# Side-chain substitutions in a minibinder against 2-C-methyl-D-erythritol 2,4-cyclodiphosphate synthase

The surface that this binder covered on bacterial 2-C-methyl-D-erythritol 2,4-cyclodiphosphate synthase had two adjoining parts. One was a helical face, where histidines and a tryptophan lay among aliphatic and polar side chains. The other brought together valine, isoleucine, proline and leucine from a strand and nearby loops, with serines and an arginine alongside.

Target sequence: MIGIGFDVHKLVEERPLVLAGVTIPSEKGALAHSDGDVILHALCDALLGAMGAGDIGDHFPDTDPQWKGASSSVFVHHVTLLMQERGLVIVNIDCTLVLQEPKIAAYKHEMKSAIAALCSIPESRVNIKATTNEHLGYVGRNEGVHAFVVCELQKL

Starting sequence of the 81-residue binder: MVLKFILELEDAEVEVEIYDEDLGKLLADRYLAKARYRVKETGDSFTYQYLIKKKDVEDEEKLYAKARKMAEIHKLIFENQ

Co-folded model of the target and the binder:
């Protein structure tokens, strides 16, 4: 069972940049009701998609004040609980981050470990890839960030 | 930390710590469990997390039954990587 998730956030000054549960030093961070973790949001959508269970907005509406300022790890816990109740296990998670600044190579290992811990899977089942947008468009002007996540689930 | 206990299995020991973490309104009736599974013969270990209903922590039979189920699931996940 294959799922794909995509998320985008506006980058603004004086907000923290949280990616895959890791706070990364940055002049800009995500403008969001939650911590704006674009990777964990895309991960939730990928997992929900693989289950045929809708999208993150169906489960955690932006109009619900209980999610204001919430850590995206809460969303991952809810989605992994739903996955476990359906007798499903994660085979693989493959993440692509499109971000002009800052460089995140130094944080990839910590990000991979954080996702693996949140999902209760070996680190070997998680991959993190990053690229710039070659200074093109709003991502290239450091005005936004994209994340893509592909996952495979199987019956336990 | 709310509680810590050890689940003893034939070939393994599982150390479980239960936390009252803020998981949001939809999961307010849940604790977060953090577990370490250690294989007795080799000493190899791995860690995992799961959720447990707060009321089930007060029922020893349900507490250990959930811990055993989650240990079985994660043993399969980590041994078949």
């Amino acid at each position: 069972m294959i799922g794909i998730g995509f998320d985008v956030h506006k980058l603004v000054e004086e907000r923290p940049l949280v990616l895959a549960g890791v706070t990364i030093p940055s002049e800009k961070g995500a403008l969001a009701h939650s911590d704006g973790d674009v990777i964990l949001h895309a991960l939730c959508d990928a997992l929900l998609g693989a289950m045929g269970a809708g999208d993150i907005g169906d489960h955690f509406p932006d109009t619900d004040p209980q999610w204001k300022g919430a850590s995206s790890s809460v969303f991952v816990h809810h989605v992994t609980l739903l996955m476990q109740e359906r007798g499903l296990v994660i085979v693989n998670i493959d993440c692509t981050l499109v971000l002009q600044e800052p460089k995140i190579a130094a944080y990839k290992h910590e990000m991979k470990s954080a996702i693996a811990a949140l999902c209760s899977i070996p680190e070997s089942r998680v991959n993190i890839k990053a690229t710039t947008n070659e200074h093109l468009g709003y991502v290239g002007r450091n005005e936004g960030v994209h994340a893509f996540v592909v996952c495979e689930l199987q019956k336990l | 930390m709310v509680l810590k206990f050890i689940l003893e299995l034939e070939d393994a020991e599982v150390e479980v710590e239960i936390y009252d973490e803020d998981l949001g309104k939809l999961l307010a009736d849940r604790y977060l469990a953090k577990a370490r599974y250690r294989v007795k013969e080799t000493g190899d270990s791995f860690t995992y997390q799961y959720l447990i209903k707060k009321k089930d922590v007060e029922d020893e039979e349900k507490l250990y039954a959930k811990a055993r189920k989650m240990a079985e699931i994660h043993k399969l996940i980590f041994e078949n990587q």

Every structure and every verdict on binding came from computation rather than measurement.

At the start, binder loop residues K25, L26 and L27 lay against target Q66, W67 and H78, respectively. On the binder's fourth strand, Q49 made a backbone hydrogen bond to target S120, and L51 met target L81. The binder's second helix laid I73, I77 and F78 across target L156, V89, I121 and P122. Each mutant was made from the best design so far, called the baseline, and compared with it.

## L26N

Binder loop residue L26 rested against target W67. Relative to the baseline, L26N was predicted to bind about the same, and it was not kept. The asparagine only grazed target Q66, while binder L32 gained contact with target H77. The leucine's contact with tryptophan may have been worth little, or the new packing may have offset its loss.

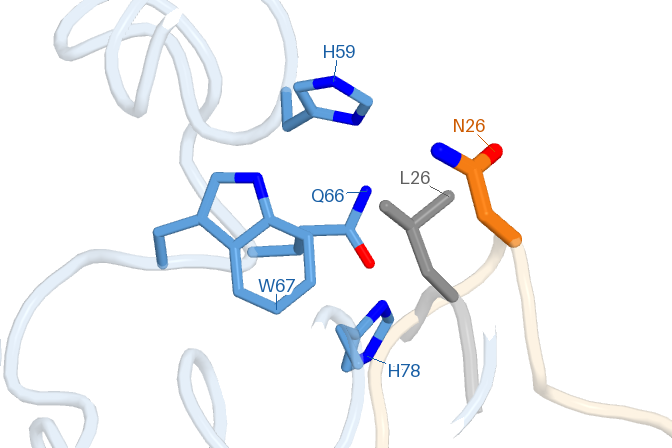
L26N near target H59, Q66, W67 and H78, with the old side chain gray, the new one orange and target residues blue. Each close-up shows one of several predicted models, with close polar atoms joined by dashes; the text follows the consensus of the predictions, so the two can differ.

## I77W

In the binder's second helix, I77 packed against target V89 and I121 and made a backbone hydrogen bond to target R125. Carrying I77W, the binder was expected to attach far less firmly. No reliable bound arrangement emerged. A plausible inference is that this hydrophobic site had too little room for an indole ring.

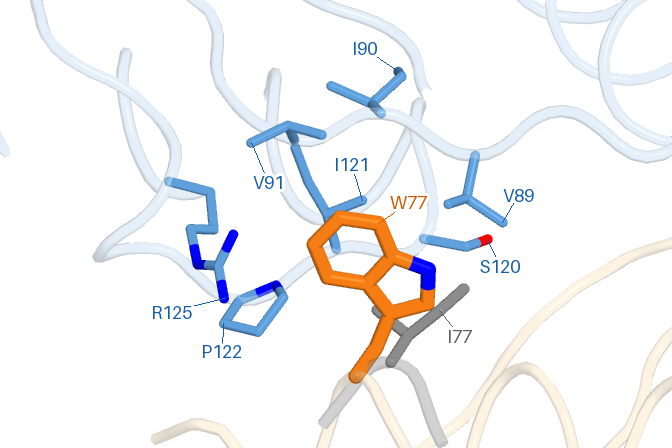
I77W with target V89, I121, P122 and R125.

## M70F

M70, earlier in the same binder helix, only brushed target Q84. The predicted hold after M70F was neither appreciably tighter nor looser, so the baseline stood. The phenyl ring settled against target Q84, and binder L23 and L32 both reached target H77. Additional contacts thus did not guarantee a better design.

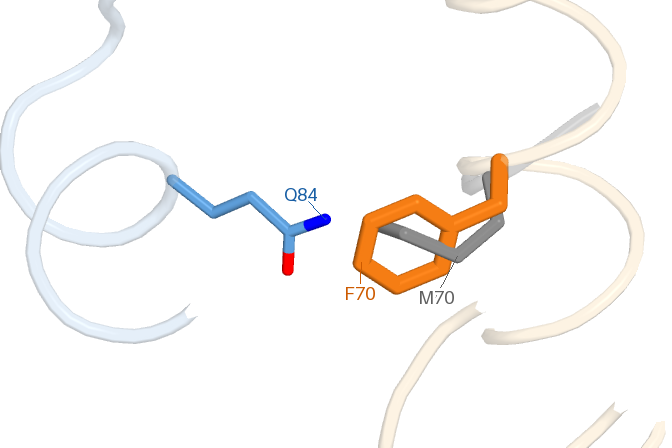
M70F beside target Q84.

## H74L/N80Q

Binder H74, in the second helix, lightly touched target Q84 and S120, and binder N80, just beyond the helix, skimmed target R125. Modelled binding moved sharply downward after H74L/N80Q, and the binder could not be placed with confidence. Such faint original contacts did not explain the loss, and neither substitution was tested alone.

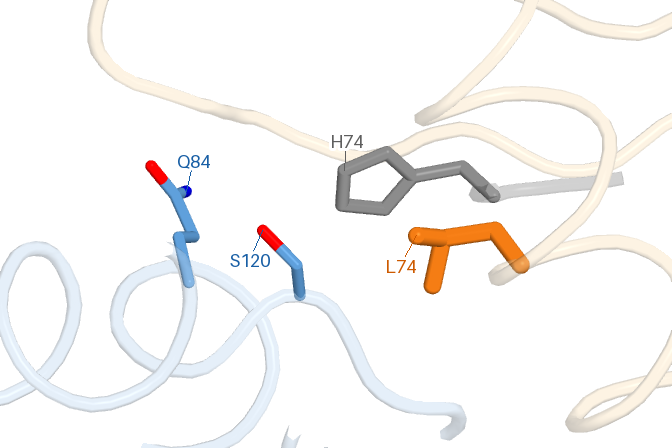
H74L with target Q84 and S120.

## K25T/I77T

Binder K25 met target Q66 through packing and a backbone hydrogen bond, while binder I77 occupied the site at target V89 and I121. With K25T/I77T in place, the binder was predicted to fall far short of the baseline. The complex had no dependable geometry. Threonine is branched like isoleucine but carries a hydroxyl, which may have suited the nonpolar site poorly, although the loop substitution could also have contributed.

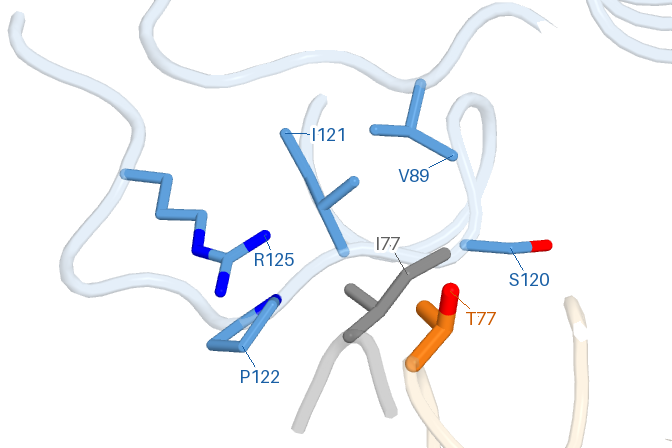
I77T with target V89, I121 and R125.

## D22N/L23D

Binder loop residues D22 and L23 both grazed target V74, and the leucine also brushed target H77. D22N/L23D hurt computed binding. The asparagine had no consistent partner, the aspartate lay against target V74, and binder K25 lost its packing and hydrogen bond with target Q66. A carboxylate is costly to strip of water beside a valine, which may have unsettled the loop, but the two substitutions were not separated.

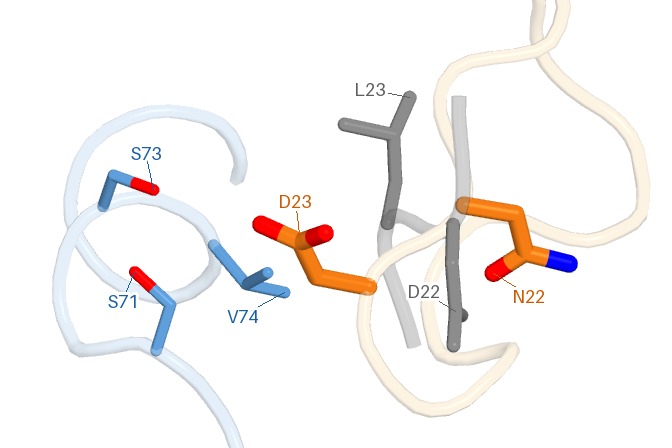
D22N/L23D near target S71, S73 and V74, with the old binder laid onto the new pose.

## K25P/L51F

Binder K25 engaged target Q66 from the loop, and binder L51 touched target L81 from the fourth strand. Relative to the baseline, K25P/L51F was predicted to bind better, and it became the new baseline.

The proline gave up the backbone hydrogen bond but packed against target Q66 and W67, while the phenylalanine spanned target H77 and L81. Binder L23 and L27 also gained contact with target H77, and binder L26 with target H78. Proline restricts the backbone and may have steadied the loop, while a flat aromatic ring can cover more of a helix than leucine. Either or both could have produced the gain.

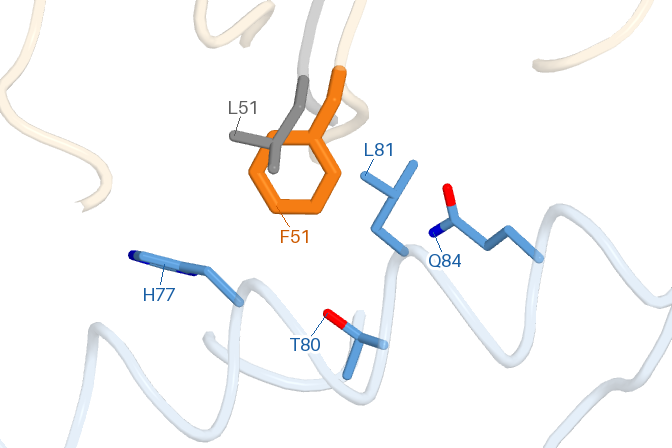
L51F with target H77, T80, L81 and Q84.

## G24I

G24, in the binder loop, made only glancing contact with target V74. Carrying G24I, the binder was expected to attach less firmly. The isoleucine reached target W67, V74 and H78, and binder F51 gained a backbone hydrogen bond to target Q84. However, binder L23 left target H77, binder R30 left target L81, and binder Q49 lost a hydrogen bond to the backbone of target L118. The added bulk apparently made its contacts at the expense of others.

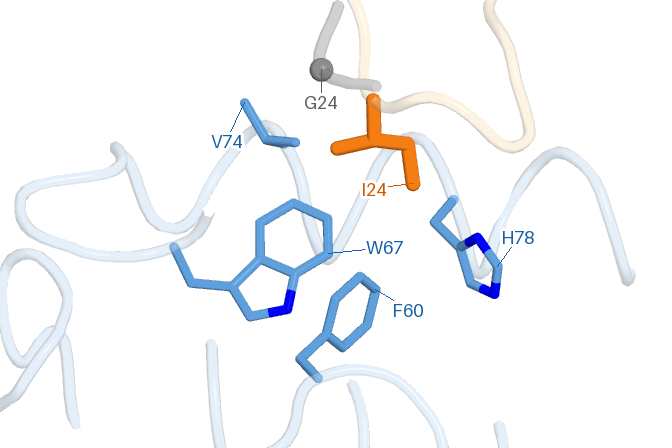
G24I among target F60, W67, V74 and H78.

## L26Y/F51T

Binder L26 lay against target W67 and H78, and binder F51 covered target H77 and L81. The predicted hold after L26Y/F51T was much looser. The tyrosine scarcely reached target H59, and the threonine only skimmed target L81. Binder L23, L27 and R30 also lost packing on the helical face. New hydrogen bonds to target H77 and R125 seemingly could not replace so much nonpolar contact.

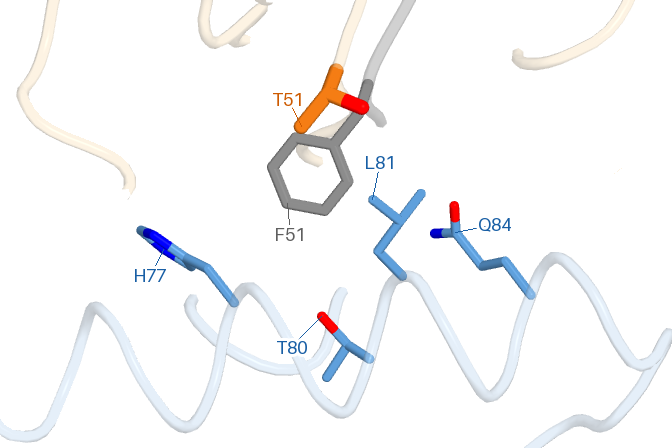
F51T with target H77, T80, L81 and Q84.

## F78V/Q81S

Binder F78, in the second helix, lay across target S120, I121 and P122. The binder's terminal Q81 touched target P122 and hydrogen-bonded to target S124. Modelled binding moved downward after F78V/Q81S. The valine hardly reached target P122, and the serine met target P122 and R125 without the hydrogen bond. Binder H74 gained target S120, but binder I77 lost target I121. The smaller side chains probably covered this target loop less well.

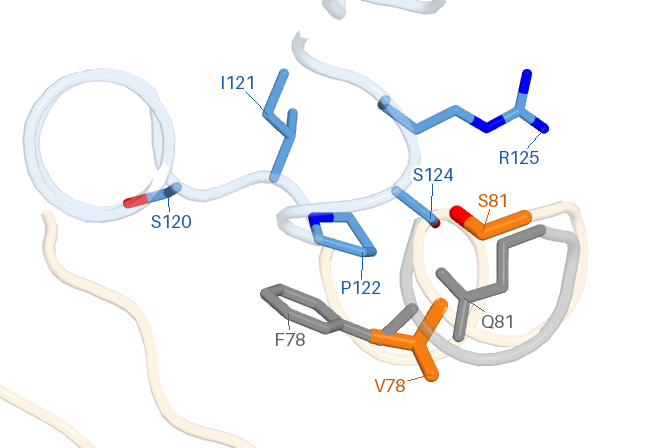
F78V/Q81S with target S120, I121, P122, S124 and R125.

## H74F/I77R

Binder H74 brushed target S120, and binder I77 sat against target V89 and I121. With H74F/I77R in place, the binder was predicted to underperform the baseline by a wide margin. The phenylalanine packed against target S120. The arginine kept target V89 and hydrogen-bonded to the backbone of target I90 and V91, but lost target I121 and approached target R125. Repulsion between the arginines and poorer hydrophobic packing were likely contributors.

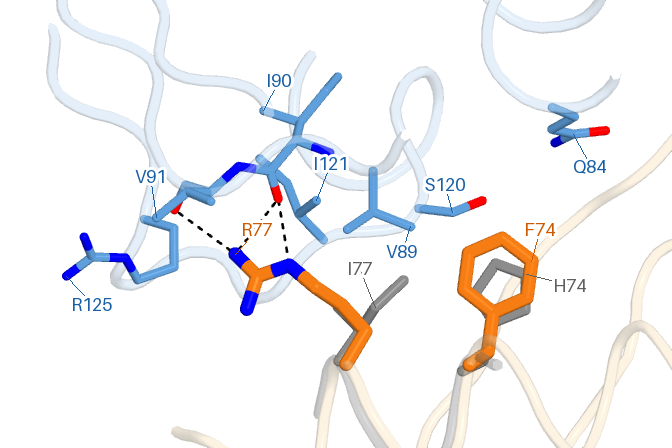
H74F/I77R with target V89, I90, V91, S120 and R125.

## Y48I/F51H

On the binder's fourth strand, Y48 grazed target S120, while F51 covered target H77 and L81. Y48I/F51H badly hurt computed binding. The isoleucine remained peripheral, and the histidine kept both partners and added a hydrogen bond to target H77. Elsewhere, binder L32 and H74 gained packing, but binder Q49 lost its bond to target L118 and binder I77 lost target I121. A more polar ring may have been less suitable, though the contacts only partly explained so large a drop.

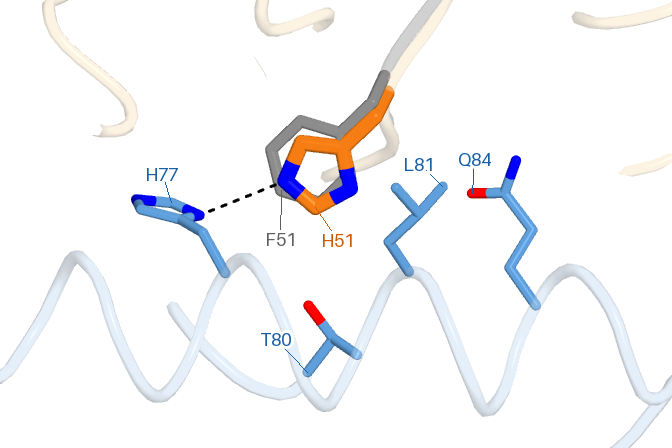
F51H with target H77, T80, L81 and Q84.

## Y48K/F78N

Binder Y48 lay at the edge of target S120, and binder F78 covered target S120, I121 and P122. Relative to the baseline, Y48K/F78N was predicted to bind far worse. No trustworthy placement was found. Aromatic rings stack well on proline, so losing the phenylalanine was a plausible cause, consistent with F78V/Q81S, although the new lysine could not be excluded.

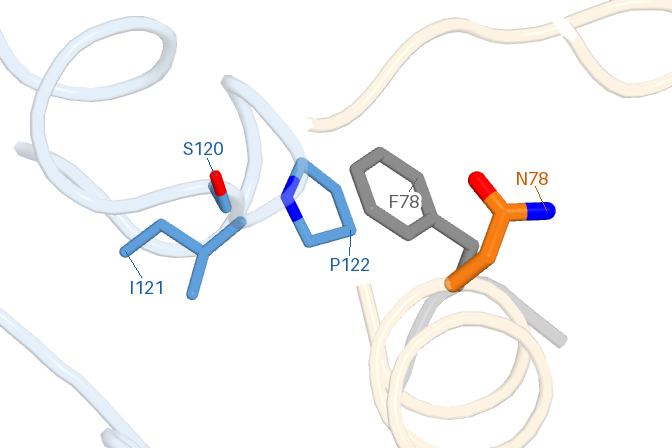
F78N near target S120, I121 and P122, with the mutant laid onto the earlier design's pose.

## I77V

Binder I77 contacted target V89 and I121 from the second helix. Carrying I77V, the binder was expected to attach more firmly, and this mutant became the baseline. Valine kept both partners, while binder F51 gained a backbone hydrogen bond to target Q84 and binder M70 packed against that glutamine.

Removing a methylene group may have let the binder seat more closely while keeping the site nonpolar. That reading also fitted the mutants carrying bulky tryptophan, charged arginine and threonine, which has roughly valine's shape but is polar.

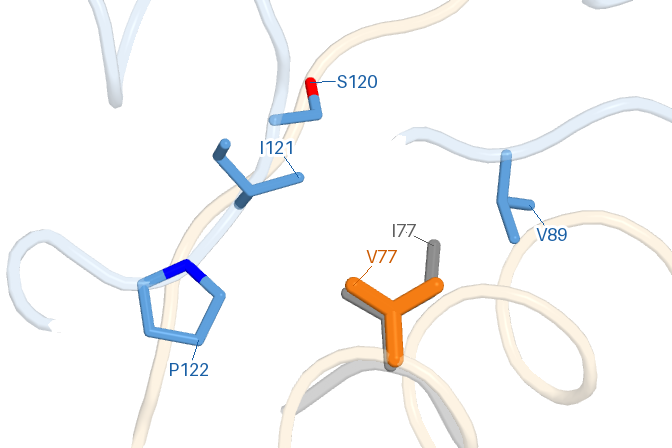
I77V with target V89, S120, I121 and P122.

## Y50S

Y50, on the binder's fourth strand, made only marginal contact with target Q84. The predicted hold after Y50S was looser. Serine touched the same residue just as lightly, so the contacts offered no explanation. The tyrosine may have supported the binder's own fold.

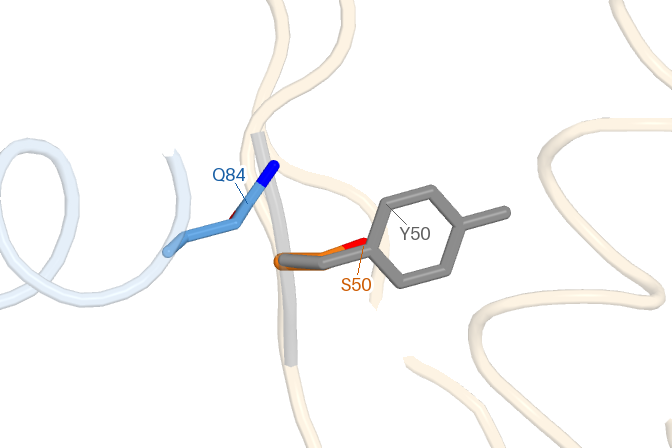
Y50S beside target Q84.

## H74Y/Q81H

Binder H74 skimmed target S120, while binder Q81 touched target P122 and hydrogen-bonded to target S124. Modelled binding moved neither clearly up nor down after H74Y/Q81H, and the baseline was retained. The tyrosine rested on target S120, and the histidine exchanged the glutamine's partners for target R125. The lost hydrogen bond therefore seemed dispensable, or at least replaceable.

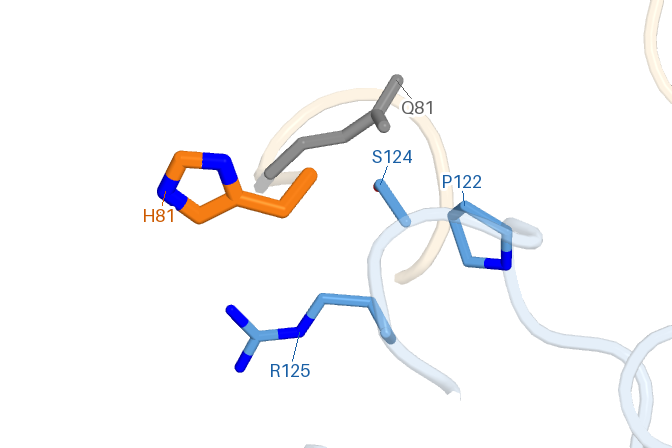
Q81H with target P122, S124 and R125.

## G24F/F51S

Binder G24 grazed target V74. Binder F51 by now covered target H77, T80 and L81, besides its backbone bond to target Q84. With G24F/F51S in place, the binder was predicted to perform far below the baseline.

The binder shifted on the target. Its new phenylalanine made a backbone hydrogen bond to target H78, and the serine touched target L81 and hydrogen-bonded to target E85. Binder L32 and Q49 found new partners, but binder L23 and L27 lost target H77, and binder P25 lost target Q66. Adding bulk to the loop while removing it from the strand probably spoiled the fit.

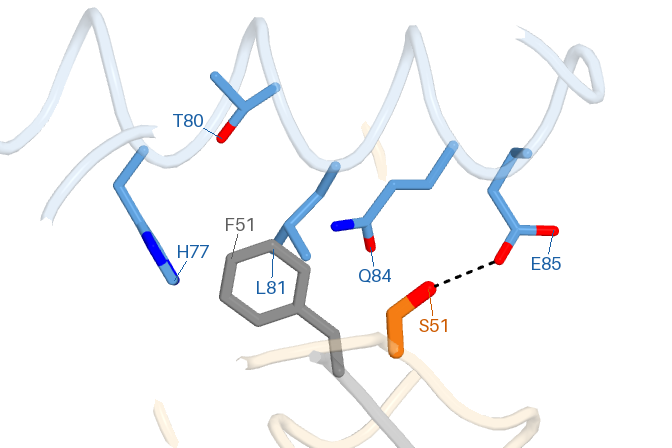
F51S with target H77, T80, L81, Q84 and E85.

## L23A/F51L

Binder L23 and F51 both leaned on target H77, with the ring extending over target T80 and L81. L23A/F51L severely hurt computed binding and left no convincing bound structure. Leucine had been tolerated at position 51 in the starting design, so the loss may have reflected trimming both side chains around the same target histidine.

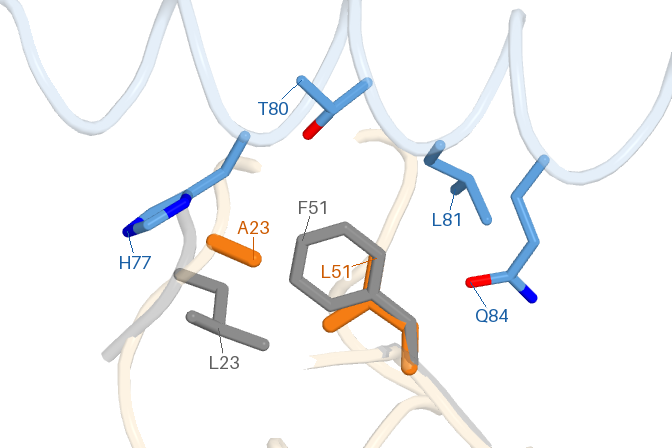
L23A/F51L near target H77, T80, L81 and Q84, with the mutant laid onto the earlier design's pose.

## L26S/K66M

Binder L26 packed against target H78, and binder K66, in the second helix, just reached target Q84. Relative to the baseline, L26S/K66M was predicted to bind far better, and both substitutions were kept.

The serine stayed against target H78 and added a hydrogen bond to it, while the methionine remained as peripheral as the lysine. A small hydroxyl side chain is a natural partner for histidine, and neither asparagine nor tyrosine had made this bond in earlier mutants. Methionine might also have helped within the binder's helix, however, so the gain belonged to the pair.

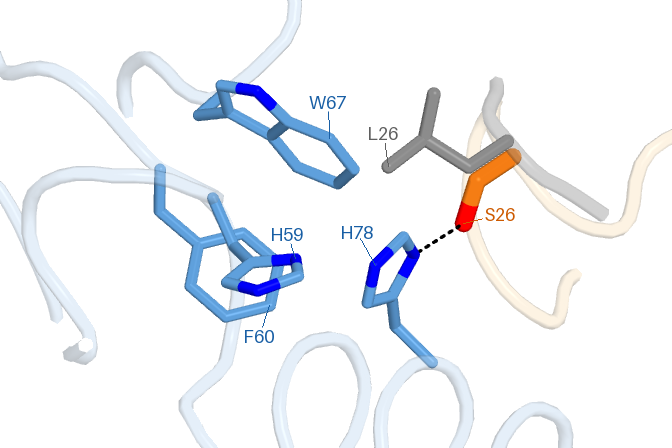
L26S with target H59, F60, W67 and H78.

## K25P/L26S/L51F/K66M/I77V

The best design overall carried these five substitutions. Its interface was modelled with confidence, and it was predicted to bind far better than the starting design.

Final sequence: MVLKFILELEDAEVEVEIYDEDLGPSLADRYLAKARYRVKETGDSFTYQYFIKKKDVEDEEKLYAMARKMAEIHKLVFENQ

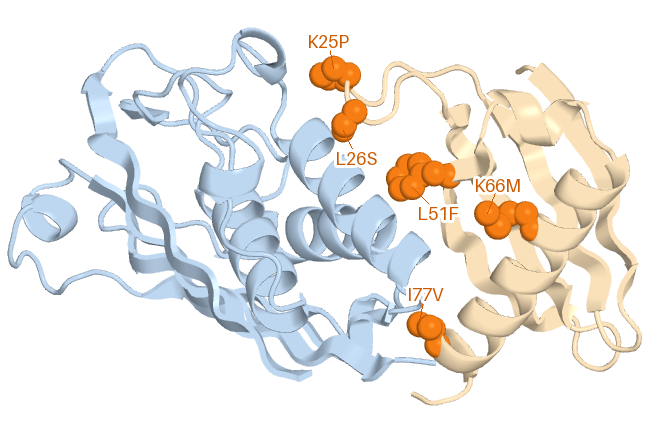
The whole final complex, with the target pale blue, the binder pale orange and side chains that differ from the start as orange spheres.

## What the target wanted from a binder

On the helical face, the predictions favored phenylalanine at binder position 51, spread over target H77, T80 and L81. Binder L23 and L27 supported it, and binder R30 formed a salt bridge with target E85. The preferred binder loop had glycine at 24, proline at 25 against target Q66 and W67, and serine at 26 bonded to target H78. The phenylalanine, proline and serine each arrived in a double mutant, so their separate contributions remained uncertain.

On the neighboring patch, the predictions favored a small, branched, nonpolar residue at binder position 77 against target V89 and I121, with valine ahead of isoleucine. They also favored retaining binder F78 over target S120 to P122, and binder Y50 despite its slight contact.

The predictions argued against bulk at binder positions 24 and 77. With less certainty, because the evidence came from paired substitutions, they also disfavored polarity or charge at 77 and smaller or more polar residues at 23, 51 and 78. New contacts generally brought no predicted benefit when established packing was lost elsewhere.